# Recognition of a tryptophan and its charged surroundings on ChaB

A tryptophan projected from a helix of the putative cation transport regulator ChaB, amid lysines, a histidine and a second tryptophan. This surface was the target for a 76-residue helical minibinder.

Target sequence: MPYKDNASLPDAVQHVLPEHAQAIYREAFNHAWEEYKHASDRRGDQGREETAHKVAWSAVKQTYKKGDDDKWHPK

Starting binder: SLSEKEIMKLLRETLVKVYKKKGMSEKKASEKASVTAAYVFAMADEKEVRVVEKKLEKSTPEEVAEYILKFMKSHD

Co-folded model of the target and the binder:
Amino acid sequence: MPYKDNASLPDAVQHVLPEHAQAIYREAFNHAWEEYKHASDRRGDQGREETAHKVAWSAVKQTYKKGDDDKWHPK
Amino acid sequence: SLSEKEIMKLLRETLVKVYKKKGMSEKKASEKASVTAAYVFAMADEKEVRVVEKKLEKSTPEEVAEYILKFMKSHD
């Protein structure tokens, strides 16, 4: 399900990502969620949410890295 | 061996069971499990995916969840 703001992101995401990375996550998730809309209509959506989360993590990983404090920081 | 999609689905289902047993609501457990399984498969290479598959086959749900926590800590 798409996220309308950073506050609606899962707690697991909000706890580790700074606000800018949360925006990246949310935008990538929402775009992937919409991208898989038609595929789920044809095949059944057993992986739409997980796939969108995977895309979102991959997008964050492009410009952020996890630090020793278990928080993500700019590369 | 199972496909990546099948392994991710099994991991998610296993994590849901563990999180619910620890007191999370169905909704929160499902959400956390989806985020966590996706994290693992965004970060894992092919060898690590096979390790996850083996853990799912050979270990209890609690042991799987412990392995996943260690995986997440090791991918700094």

All structures were computed, and the effect of each substitution was inferred from a model's assessment of the interface rather than measured.

The binder's second helix laid V35 and Y39 against that tryptophan, the target's W57, while its first helix brought M8 and R12 to the target's E50. Each trial altered the parent, meaning the best design so far.

## The central helix and its flanking charges

Trial 1 combined R12->G/A38->T. The arginine had formed a salt bridge with the target's E50, and the alanine had rested against its H53 and K54. Predicted affinity decreased sharply, and no reliable binding arrangement emerged. Either the lost charge pair or crowding by the branched threonine could have been responsible.

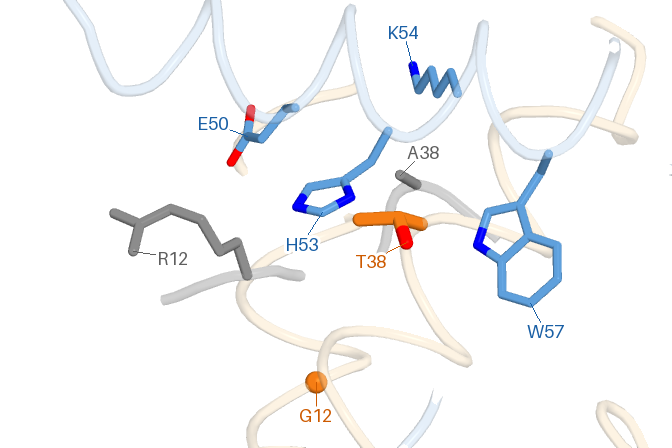
R12->G/A38->T near target E50, H53, K54 and W57, with old side chains gray, new ones orange and target residues blue. In every panel, a dashed line is a polar contact in that particular model; some don't hold up in repeat predictions, and the text doesn't count them.

In trial 2, E31->K reversed the charge of a second-helix residue lying against the target's P10. The variant was a far poorer predicted binder and could not be placed with confidence. Since proline is uncharged, that contact did not readily explain the loss.

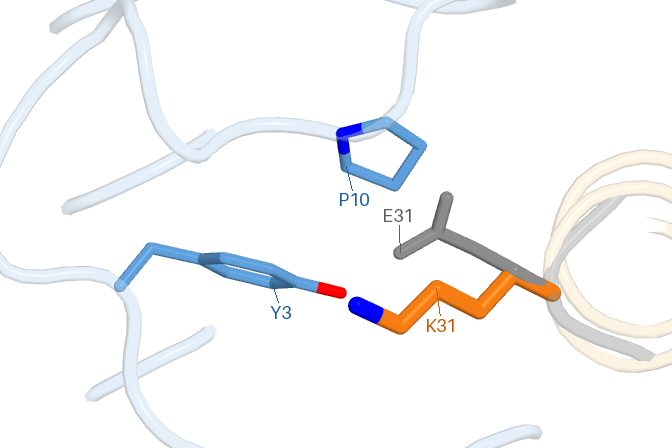
E31->K, overlaid on the parent's pose, beside target Y3 and P10.

Trial 3, K28->V/M43->V, replaced a lysine paired with the target's D11 and a methionine touching its K61 and W72. Together they were expected to reduce affinity greatly, leaving the binding mode uncertain. Valine may have been too short at either site.

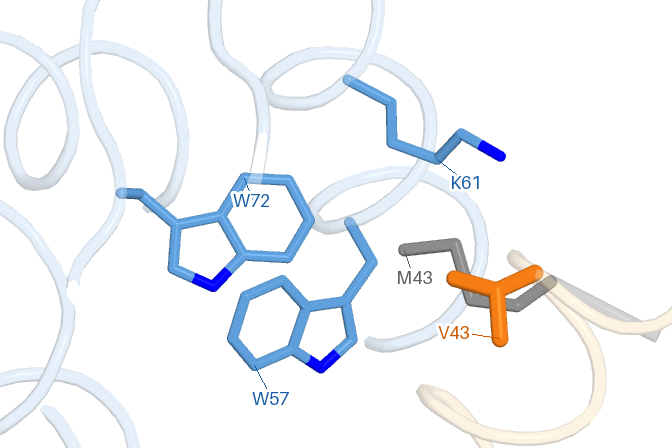
M43->V with target W57, K61 and W72.

R12->E/K73->E, in trial 4, changed the binder's partners in salt bridges to the target's E50 and D70. Predicted affinity fell steeply, with no convincing complex. Both glutamates would have faced acids, suggesting repulsion, although their effects could not be separated.

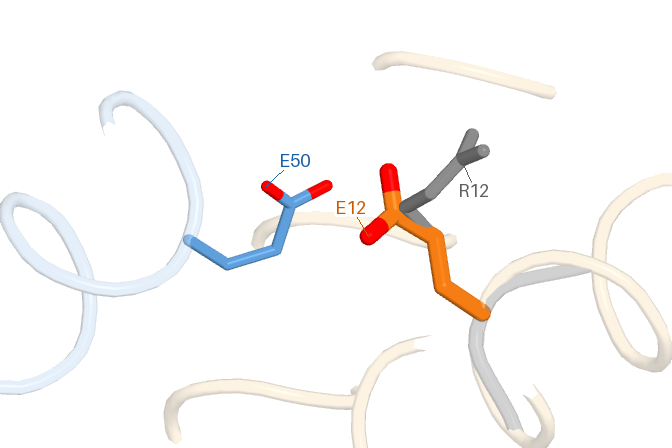
R12->E, superimposed on the parent's pose, opposite target E50.

Trial 5 made Y39->M, where the tyrosine had lain against the target's W57 and W72. A much poorer predicted binder resulted, without a dependable orientation. A flexible chain probably could not replace a flat ring against the two indoles.

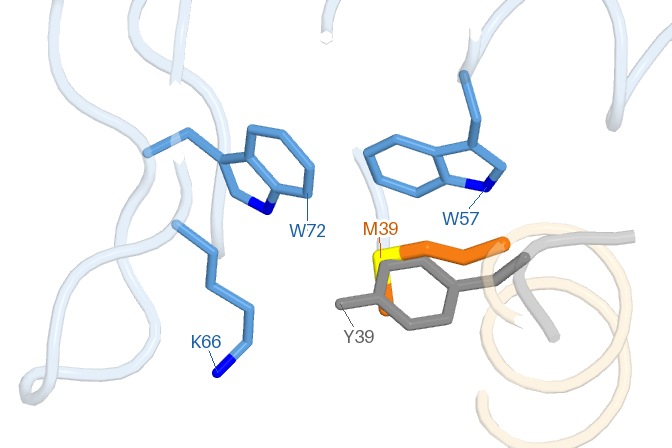
Y39->M among target W57, K66 and W72.

## Around the target's K54 and E50

In trial 6, F41->M replaced a second-helix phenylalanine that only grazed the target's K54. Predicted affinity increased, and the variant became the parent. M41 settled against K54, and the binder's M43 gained contact with the target's W57. Methionine may have followed the lysine's hydrocarbon stem more closely than a rigid ring could.

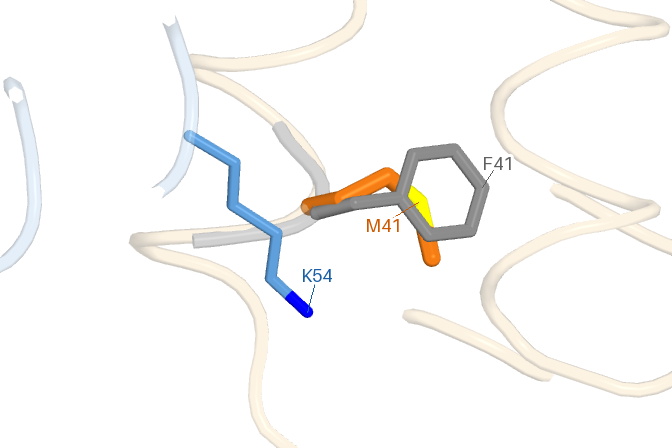
F41->M beside target K54.

Trial 7 introduced M8->F in the first helix, where methionine touched the target's E50 and K54. This was expected to reduce affinity severely. No trustworthy pose remained, perhaps because the ring was too bulky for the space between the helices.

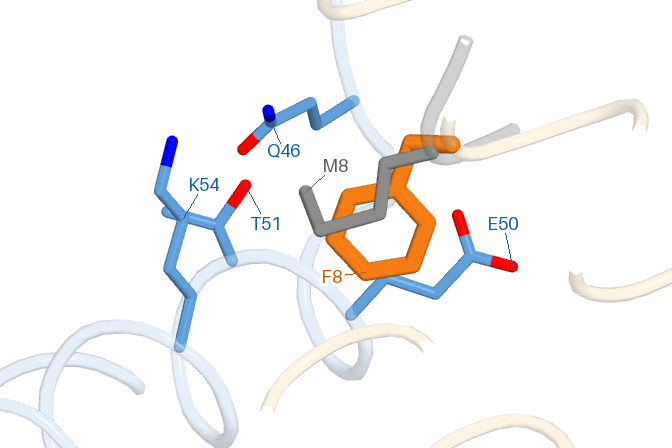
M8->F with target Q46, E50, T51 and K54.

Trial 8 exchanged the same methionine through M8->L, giving a poorer predicted binder. Leucine kept the contact with the target's E50 but lost K54. The position appeared to need a long, slender side chain as well as hydrophobicity.

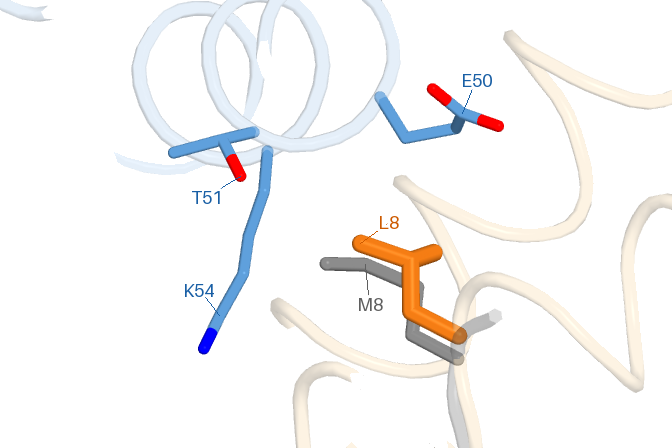
M8->L facing target E50, T51 and K54.

I7->V/E13->N, in trial 9, altered two first-helix residues with no consistent target contact. The pair made a better predicted binder, and both were carried forward. V7 still made no steady contact, N13 merely brushed the target's Q46, and the binder's M43 lost touch with the target's W57. These contacts did not explain the gain, and neither substitution could be credited alone.

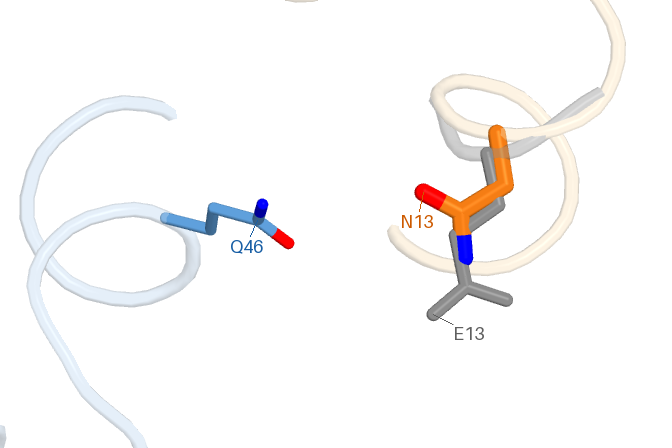
E13->N near target Q46.

Trial 10 applied R12->P to the arginine that lay along the target's Q46 and E50 and paired with the latter's charge. Predicted affinity decreased greatly. Proline still touched E50, but the salt bridge and the Q46 contact were gone. Lacking an amide hydrogen, it may also have disturbed the first helix.

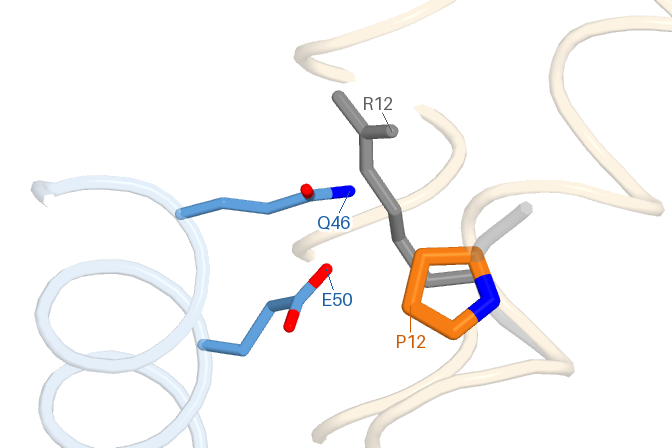
R12->P with target Q46 and E50.

In trial 11, S34->P replaced a second-helix serine that rested on the target's E49. Predicted affinity was essentially unchanged, so the parent was retained. Proline reached both E49 and E50, while the binder's V35 lost contact with the target's V13, possibly an even trade.

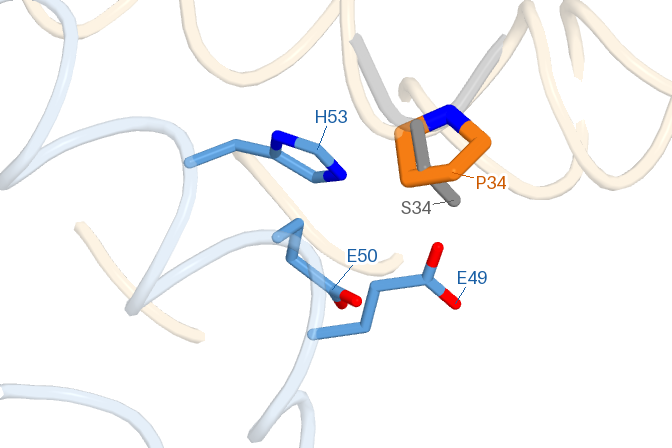
S34->P beside target E49, E50 and H53.

Trial 12, M8->F/D76->P, changed the methionine against the target's E50 and K54 and the terminal aspartate that skimmed its D68. The variant was a far poorer predicted binder, with no well-defined placement. M8->F had done as much alone in trial 7 and probably sufficed here.

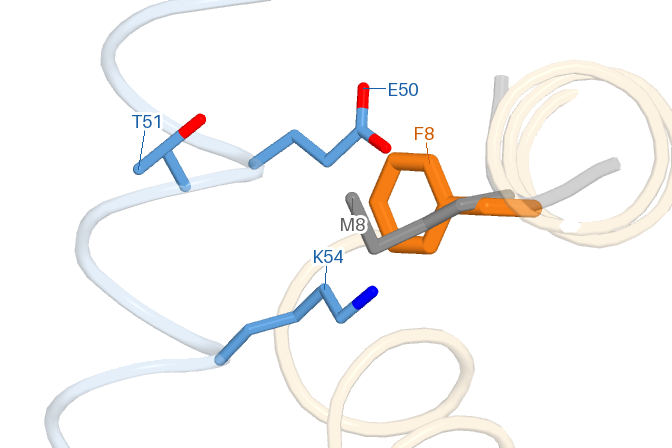
M8->F near target E50, T51 and K54.

## The helical face from E49 to K61 of the target

Trial 13 made A38->G, removing the methyl group that met the target's H53 and K54. Predicted affinity increased greatly, and this design became the parent. Glycine only lightly touched the target's E50, H53, K54 and W57. However, the binder's A42 now pressed against K54 and W57, and its M8 reached the target's T51. Removing the methyl probably let the helices sit closer, outweighing the accompanying loss of the salt bridge between binder R12 and target E50.

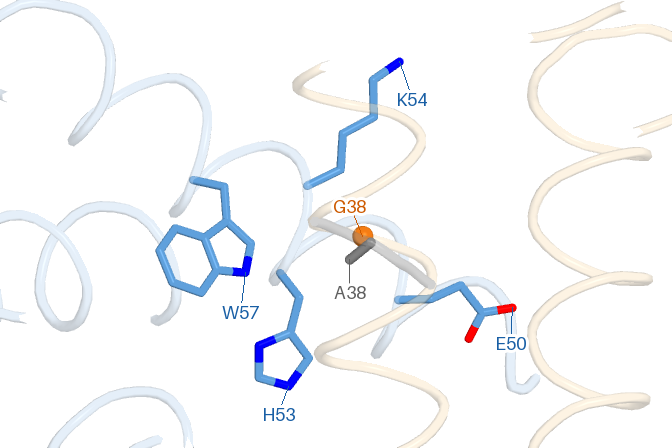
A38->G opposite target E50, H53, K54 and W57.

R12->I, in trial 14, replaced an arginine that still leaned on the target's E50. The substitution was expected to reduce affinity. Isoleucine kept that contact, but the binder's M8 parted from the target's T51 and K54. Even without its salt bridge, arginine may have helped position the first helix.

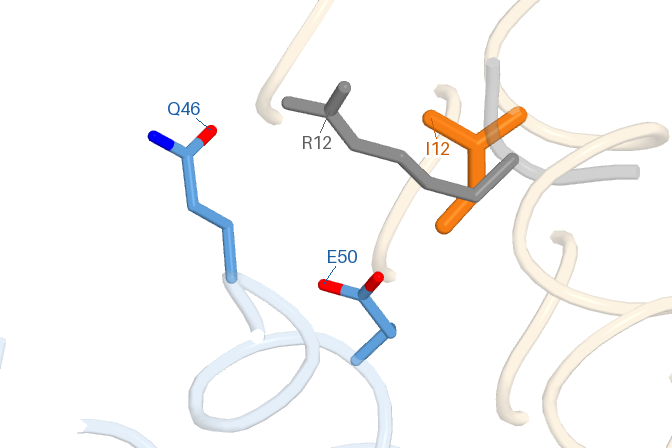
R12->I beside target Q46 and E50.

In trial 15, Y39->F removed the hydroxyl from the ring lying against the target's W57 and W72. The variant was a comparable predicted binder and was not adopted. Phenylalanine preserved both contacts, suggesting that the hydroxyl contributed little.

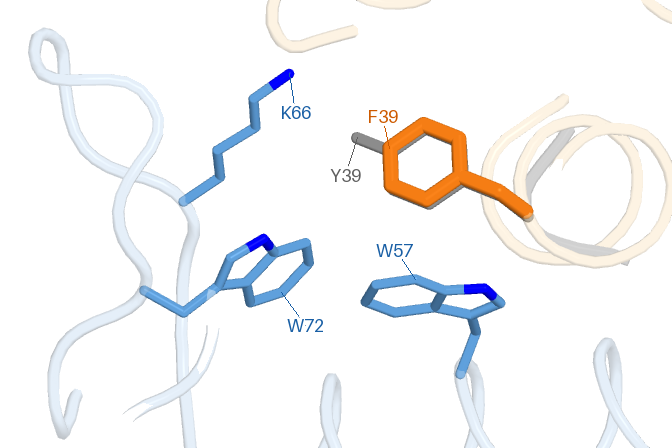
Y39->F with target W57, K66 and W72.

Trial 16 introduced A42->E, where alanine touched the target's K54 and W57 and made a backbone hydrogen bond with its K61. Predicted affinity held level, and alanine stayed. Glutamate kept the W57 contact and the backbone bond, formed salt bridges to both lysines, and touched and hydrogen-bonded to the target's S58. The cost of stripping water from these charged groups may have cancelled the benefit.

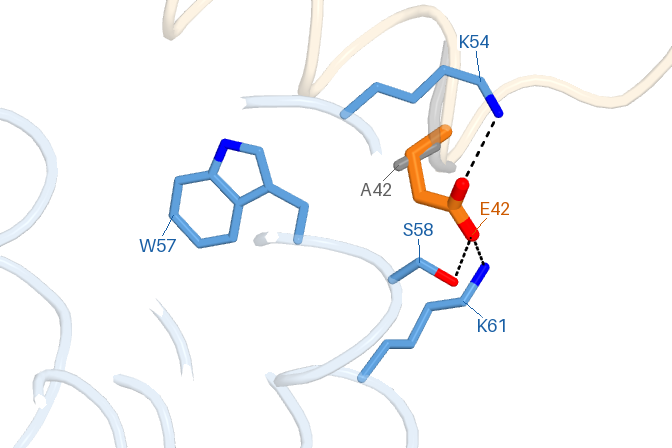
A42->E among target K54, W57, S58 and K61.

S30->K, in trial 17, lengthened a second-helix residue in marginal contact with the target's E49. It was expected to leave affinity about the same, and the parent stood. The binder's K9 gained a hydrogen bond to the backbone of the target's D45, but the new lysine found no steady partner and probably faced solvent.

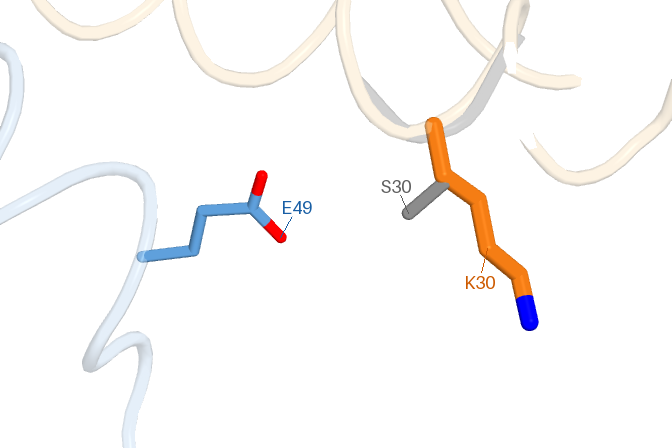
S30->K near target E49.

Trial 18 made Y39->A, removing the ring that met the target's W57 and W72. Predicted affinity dropped sharply. Alanine touched W57 but no longer W72, and a new contact between binder D76 and target K66 did not compensate. Together with the methionine and phenylalanine variants, this pointed to a need for an aromatic ring.

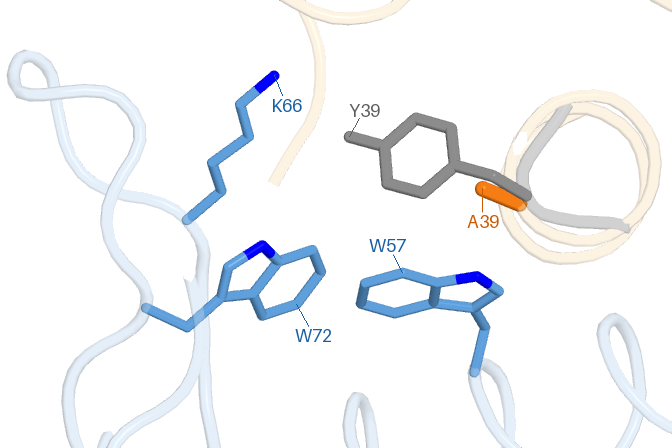
Y39->A facing target W57, K66 and W72.

## The interface as a whole

The best design came from trial 13. It carried I7->V/E13->N/A38->G/F41->M and was a far better predicted binder than the starting design.

Final binder: SLSEKEVMKLLRNTLVKVYKKKGMSEKKASEKASVTAGYVMAMADEKEVRVVEKKLEKSTPEEVAEYILKFMKSHD

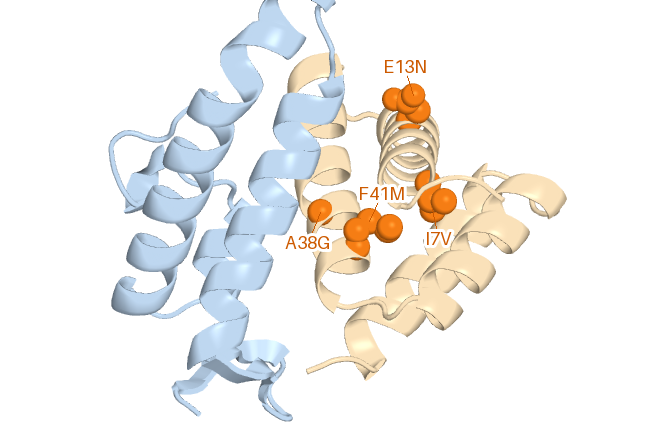
The final complex, with the target pale blue, the binder pale orange and side chains that differ from the start as orange spheres.

The predictions favored a binder helix seated close against the target's K54 and W57. On the binder, that meant glycine at 38, methionine at 41, and tyrosine or phenylalanine at 39 to span both target tryptophans. V35, A42 and M43 completed the packing around the target's W57. The first helix did best with methionine at 8 and arginine at 12, both against the target's E50.

Changes to avoid in the binder were a ring or branch at 8, a nonaromatic residue at 39, proline or isoleucine at 12, and lysine at 31. Added salt bridges at 42 brought no predicted gain, so close fit appeared to matter more on this face than extra charge pairs.